# Shaping a minibinder against an EndoU nuclease domain protein

The target is a bacterial EndoU nuclease domain-containing protein from Glycomyces, or possibly one domain of it. Its site combines a helix bearing a hydrophobic face, an arginine-rich loop and helix, and a short helical patch from later in the chain.

Target sequence: MPGPNSRRSGGANPLIRAALDFLKKNRKRKGGPNRMSGASLRHQQRGELKWSAREGGYRGSGYHHRPGGNDYPGRRIDPPVSRHTNGVYEARPEFQNPSPPPPFVPKKNGTVNTFFPDDWSPQKVDRATTEAFKNGRKFIDDQGVPRWEGEFDGVKIKGGWDPDTGKIGHGYPARVADQ

Starting binder, 70 residues: MKPAAEWTDDEVKESLRRLYQDDPEGFKKFLKELEAELKKMGVKDAKEEIFNMMREVPGIDILDVSELLQ

Backbone model:
Amino acid sequence: MPGPNSRRSGGANPLIRAALDFLKKNRKRKGGPNRMSGASLRHQQRGELKWSAREGGYRGSGYHHRPGGNDYPGRRIDPPVSRHTNGVYEARPEFQNPSPPPPFVPKKNGTVNTFFPDDWSPQKVDRATTEAFKNGRKFIDDQGVPRWEGEFDGVKIKGGWDPDTGKIGHGYPARVADQ
Amino acid sequence: MKPAAEWTDDEVKESLRRLYQDDPEGFKKFLKELEAELKKMGVKDAKEEIFNMMREVPGIDILDVSELLQ
């Protein structure tokens, strides 16, 4: 097998061809409506910053997982306000502000987040959300918003979905009081 | 020495894992090149196809993939 540097030239890369062949063989078996998009998964586990005209600045959105108890860079939490024996906990997240001051901003509406157990890998959170949605119940709530609820490995998970396509939108742990 | 088209799914996954671990800049270039190739083939959402592929590769942080594909 040629060394790594022989693959840096322009033109076809053998690994590119192998990846394309892999994709062609597996296109009919990929995720479907039960798996979150890459953007939704990043929103769920790392969060994002969004401009809020109502609040006059950037605010955080998402951020429900801290693998190994470690914050993603540019995130921090206050000490947890509640914790369930299954490992789910609640805490107020803060997000590094792209336009300081202030140096950190809260989540939109100042909300407290639920977090998946710290000992779950990012892949396990993805799988858990997928399986909980697949096997869970989908409904329209009292305010007309499409919701879903399910469970994986003793953790109750909930979120939104698109009833026109059947696709999962978001997923996060239910509140500690509801576990 | 085996032609790339004859690689098993596990061989592809292991090669991707090694590239990710051993050459992060090469992995980033690989993702961008793969995206470009999928677009040339008319794939509607090349980034999502790549993301779904990488979900199947043990040892790759799928969130790094999502960030690198932005």
């Amino acid at each position: 097998m040629p060394g790594p540097n022989s693959r840096r030239s322009g033109g076809a890369n053998p690994l590119i061809r192998a990846a394309l062949d892999f994709l062609k063989k597996n296109r009919k078996r990929k995720g479907g409506p039960n798996r979150m998009s890459g953007a939704s998964l990043r929103h769920q586990q790392r969060g994002e910053l969004k401009w809020s005209a109502r609040e006059g600045g950037y605010r955080g959105s998402g951020y429900h997982h801290r693998p190994g108890g470690n914050d993603y860079p540019g995130r921090r939490i206050d000490p947890p306000v509640s914790r369930h024996t299954n490992g789910v906990y609640e805490a107020r997240p803060e997000f590094q502000n792209p336009s300081p001051p202030p140096p950190f901003v809260p989540k939109k509406n100042g909300t407290v987040n639920t977090f998946f157990p710290d000992d779950w890998s990012p892949q396990k959170v993805d799988r858990a959300t997928t399986e909980a949605f697949k096997n869970g119940r989908k409904f329209i709530d009292d305010q007309g918003v499409p919701r879903w609820e399910g469970e994986f490995d003793g953790v109750k998970i909930k979120g939104g979905w698109d009833p026109d396509t059947g696709k999962i939108g978001h997923g996060y742990p239910a509140r500690v009081a509801d576990q | 020495m085996k032609p790339a088209a004859e690689w098993t799914d596990d061989e592809v996954k292991e090669s991707l894992r090694r590239l990710y671990q051993d050459d992060p800049e090469g992995f980033k270039k690989f993702l961008k090149e793969l995206e470009a190739e999928l677009k040339k083939m008319g794939v509607k959402d090349a980034k999502e196809e790549i993301f779904n592929m990488m979900r199947e590769v043990p040892g790759i942080d799928i969130l790094d993939v999502s960030e690198l594909l932005q």

Nothing here is measured: structures and outcomes alike are computed predictions. Each step mutates the working design, meaning the best binder so far, and is compared with it. Residues are the binder's unless assigned to the target.

## Step 1

Up, down or flat: predicted binding after E49→R + R55→K? Down. Reversing the charge at position 49, in helix 3, trades a salt bridge with target K30 for a hydrogen bond to the backbone of target L23. K55 still pairs with target D126 but no longer rests against target R35. Either loss could matter.

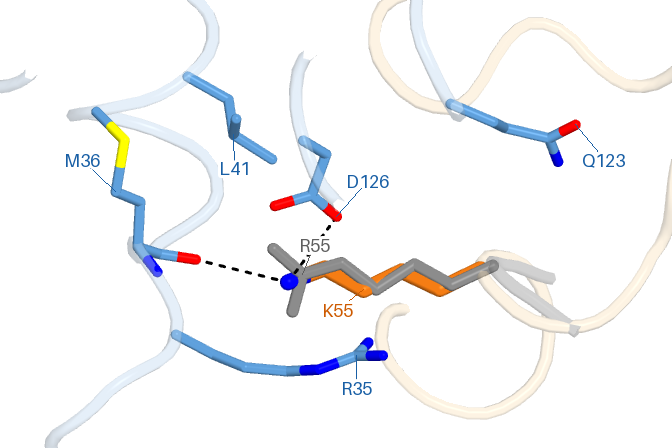
R55→K near target R35, M36 and D126, with the old side chain gray, the new one orange and target residues blue. Dashes in these pictures mark polar contacts in a single prediction; a bond that most other predictions lack is treated as absent in the text.

## Step 2

Is E33→N + M41→E + I62→P harmful or helpful? Harmful, the prediction suggests. In helix 2, N33 still meets target I16, and position 41 stays peripheral. In helix 4, proline gives up isoleucine's contacts with target L41 and D126. The whole binder shifts, so blame is hard to place.

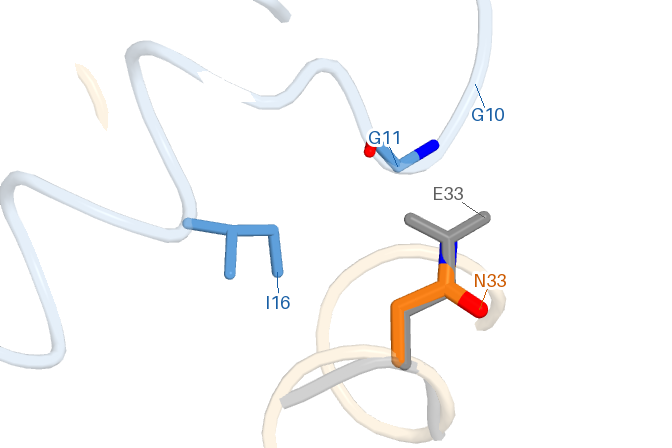
E33→N near target I16, with the old binder laid onto the new pose.

## Step 3

Does D9→E + L34→I + D64→H + Q70→N leave predicted binding intact? Yes, essentially untouched, and the working design stays. E9 switches its salt bridge from target K25 to target R29, and I34 keeps most of leucine's hydrophobic contacts. H64 loses the bridge to target R46 and N70 withdraws from target R42, perhaps offset by new contacts elsewhere.

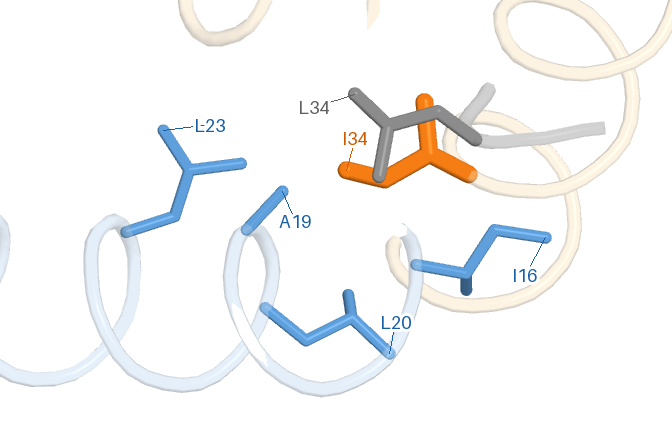
L34→I among target I16, A19, L20 and L23.

## Step 4

Would you expect D9→E + V12→A + E33→A + R55→S to destabilise the complex? Yes, the modelled complex is greatly destabilised. The short alanines largely surrender packing against target A18, F22 and I16, while E9 loses the bridge to target K25. S55 hydrogen-bonds to target R35 but releases target M36 and D126. These losses probably accumulate.

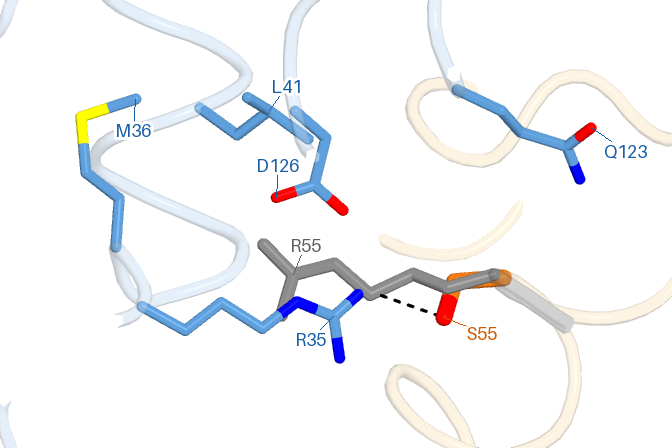
R55→S near target R35, M36 and D126.

## Step 5

How would you sum up the effect of A5→Y + I60→Y? Predicted binding is about the same, and neither is kept. Both sit in loops. Position 5 still only grazes target D21, while position 60 bonds to target Q123 through its backbone, which tyrosine can do too.

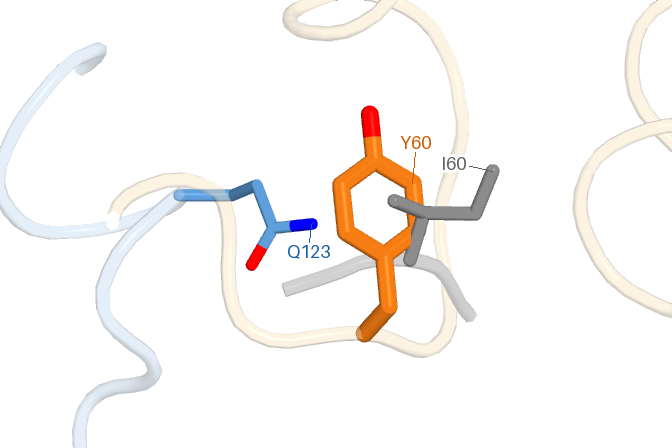
I60→Y beside target Q123.

## Step 6

Is modelled binding up, down or flat after K44→P + S66→D + E67→D? Flat, so nothing carries forward. Loop position 44 stays off the interface. D66 replaces serine's hydrogen bonds with a salt bridge to target R42. D67 switches from that arginine to target R46, which D61 releases. The charge pairs seem mostly reshuffled.

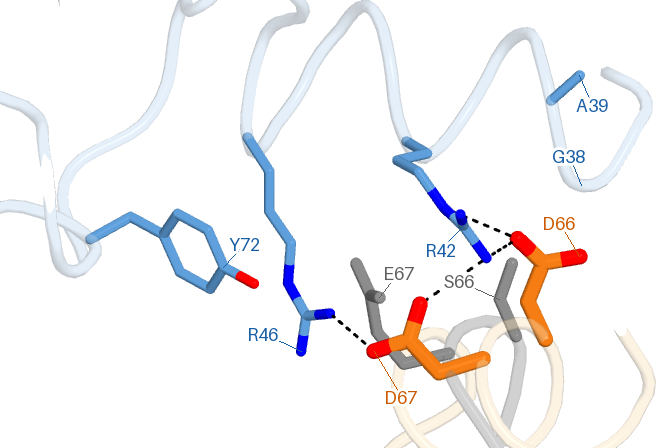
S66→D + E67→D near target G38, R42 and R46.

## Step 7

Does W7→M + L16→Q + D61→N harm or help predicted binding? It apparently helps, and all three join the working design. Positions 7 and 16 lose their packing against target L15, which hardly explains a gain. N61 exchanges a bridge to target R46 for contact with target P122, while V57 and I62 gain contacts with target Q123. A better fit there may outweigh the losses.

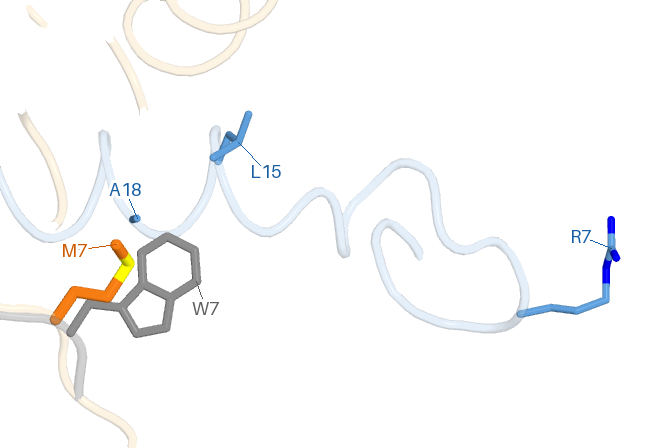
W7→M near target L15 and A18.

## Step 8

Does modelled binding survive V43→F + I60→V? Yes, and it improves, so both are kept. In the loop after helix 2, valine scarcely reaches target R27, whereas the larger phenylalanine lies against target L23 and R27. V60 preserves the backbone bond to target Q123. Extra buried surface at position 43 is a plausible cause, though not tested alone.

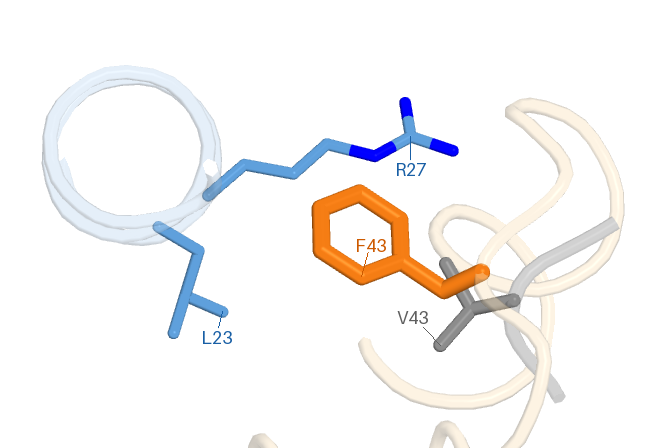
V43→F beside target L23 and R27.

## Step 9

Should L34→V + L38→M + S66→Y destabilise the complex? No, predicted stability stays about level, and the working design stands. In helix 2, V34 meets target I16 instead of target A19, L20 and L23, and M38 holds only target L23. Y66 loses a hydrogen bond to target R42 but adds contact with target A39, which may partly compensate.

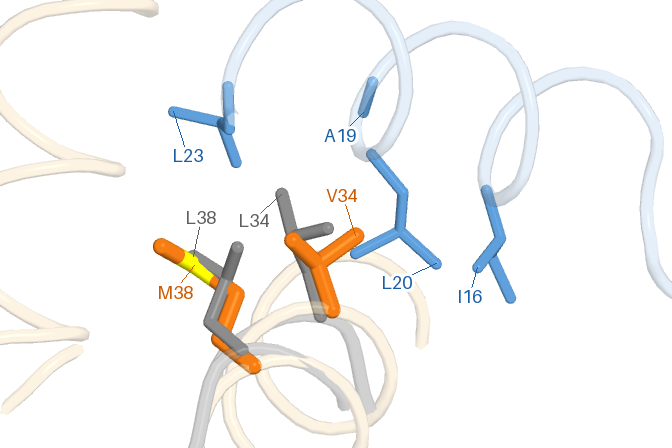
L34→V + L38→M facing target I16, A19, L20 and L23.

## Step 10

What, in brief, follows from L19→F + I62→L? Reduced binding is predicted. F19, in helix 1, sits more closely against target L15, but L62 loses target P122, and the bridge from E56 to target R35 disappears. The added hydrophobic contact seems insufficient to cover the cost.

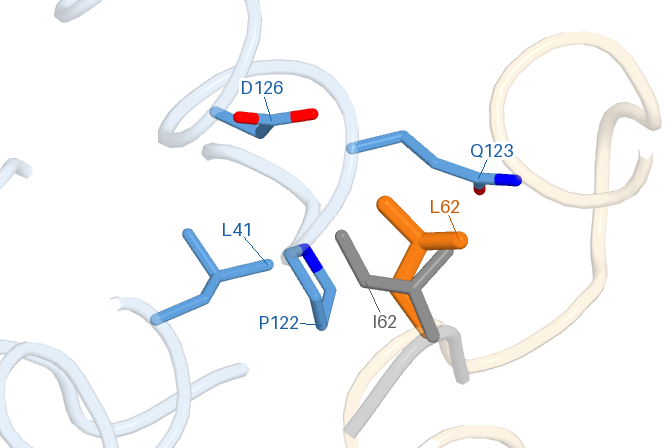
I62→L near target P122, Q123 and D126.

## Step 11

Up, down or flat: expected binding after E35→D + M41→E + N52→D + I62→P? Up, and all four are adopted. Position 35 remains off the interface. E41 and D52 replace neutral side chains and form salt bridges with target K24 and R35 respectively, plausibly suiting this basic surface. P62 trades target P122 and D126 for target L41. M41→E and I62→P also appear in step 2's setback, so their context seems to matter.

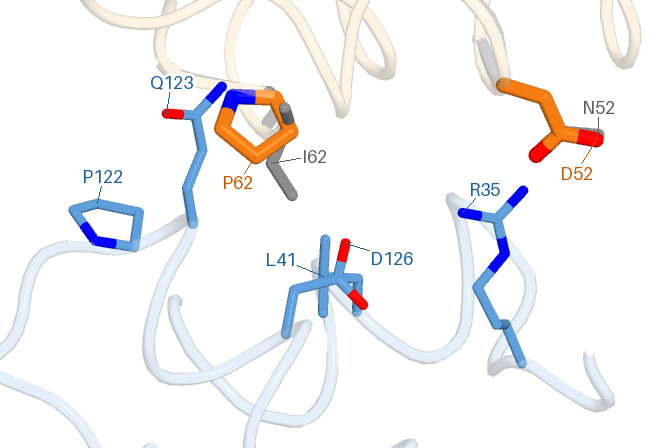
I62→P + N52→D near target R35, L41 and Q123.

## Step 12

Is A5→N + E33→L + D52→R + S66→E harmful or helpful? Apparently harmful to computed binding. R52 loses the bridge to target R35 and turns toward target N26 and R27, perhaps through charge repulsion. E66 pairs with target R42 but abandons serine's bond to the backbone of target G38. L33 retains contact with target I16, and N5 has no lasting partner.

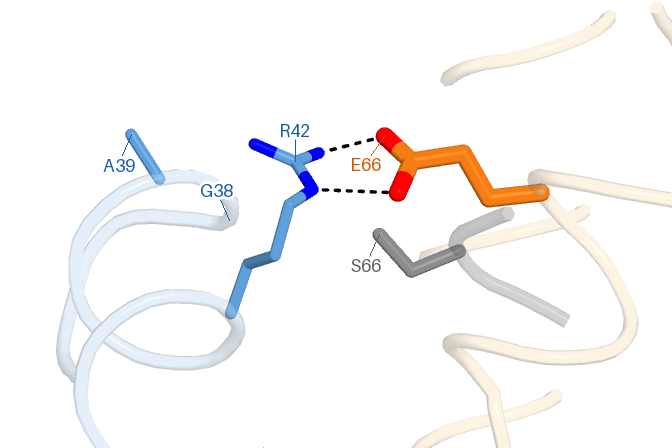
S66→E beside target G38, A39 and R42.

## Step 13

Does F51→N + M53→F + E56→N leave binding intact? No, it is predicted to impair it. Along helix 3, N51 nearly loses the contact that phenylalanine makes with target G38, and N56 reduces a salt bridge with target R35 to a hydrogen bond. F53 still covers target F22 and L23, making it a less obvious suspect.

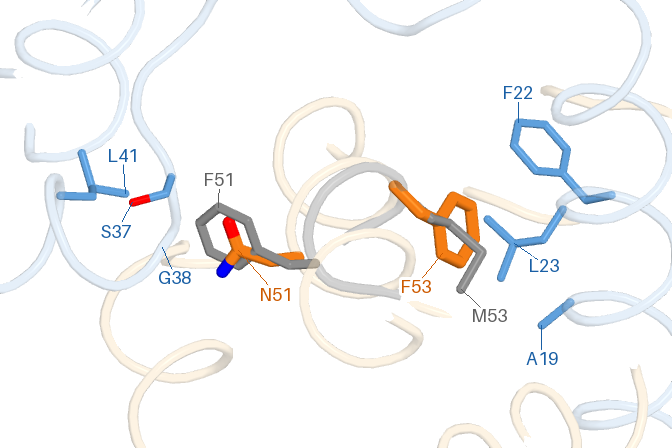
M53→F + F51→N near target F22, L23 and G38.

## Step 14

Would you expect F43→W + R55→G + L63→F + E67→S to destabilise the complex? Yes, severely, according to the prediction. W43 stays against target K24 and R27, but the binder shifts and the other three positions disengage. Glycine has no side chain to bridge to target D126, and positions 63 and 67 both release target R42 and R46. Several anchors seem to fail together.

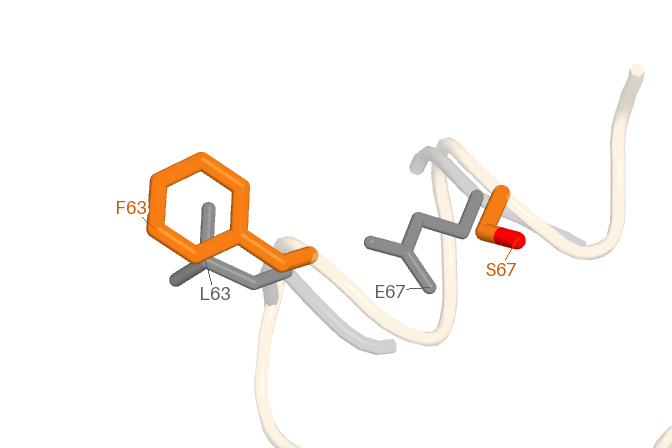
L63→F + E67→S, with the old binder laid onto the new pose and no target residue close enough to draw.

## Step 15

How would you summarise K13→L + F43→L + L63→I + E67→D? Weaker predicted binding. L13 and I63 keep their partners, but L43 loses target K24. The shorter D67 bridges to target R42 and R46, yet lacks glutamate's packing and its hydrogen bond to target Y72. Reach may matter as well as charge, although step 6 tolerates E67→D in another setting.

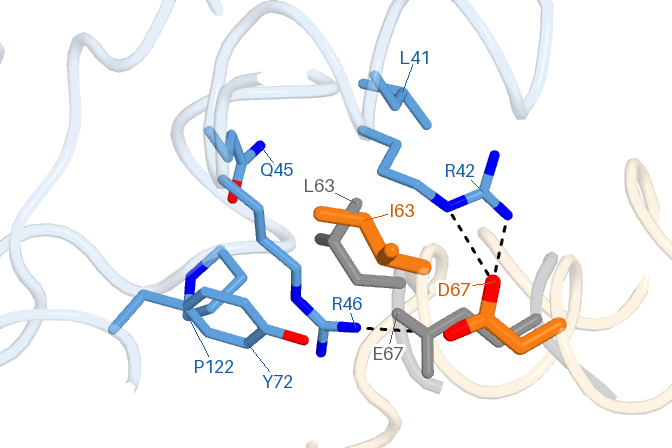
L63→I + E67→D near target L41, R42, R46 and Y72.

## What the target wants

The best design comes from step 11, carries the mutations of steps 7, 8 and 11, and has a confidently modelled interface. It is predicted to bind far better than the start.

Final sequence: MKPAAEMTDDEVKESQRRLYQDDPEGFKKFLKELDAELKKEGFKDAKEEIFDMMREVPGVNPLDVSELLQ

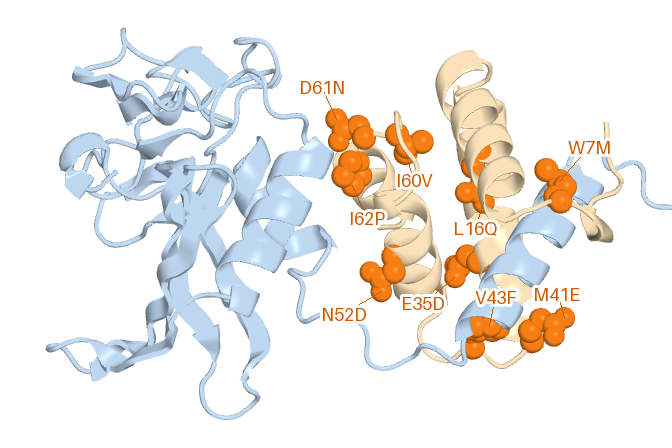
The final complex, with the target pale blue, the binder pale orange and side chains that differ from the start as orange spheres.

The predictions favor hydrophobic cover for the target helix from L15 to L23, supplied by binder V12, F30, L34, L38 and M53, with aromatic F43 against target K24 and R27. They also favor acidic partners for the basic surface: D9 for target K25, E41 for target K24, E49 for target K30, D52 and E56 for target R35, and D64 and E67 for target R46.

Arginine at position 55 links target M36 and D126, while the backbones of V57 and V60 hold target Q123. Aliphatic L63 lies along the target helix from L41 to R46, and aromatic F51 and small, polar S66 meet target G38.

Because the mutations come in groups, individual roles remain inferences. Still, the predictions argue against replacing R55, placing positive charge at 49 or 52, stripping the packing at 12 or 51, or combining a bulky ring at 63 with a short side chain at 67.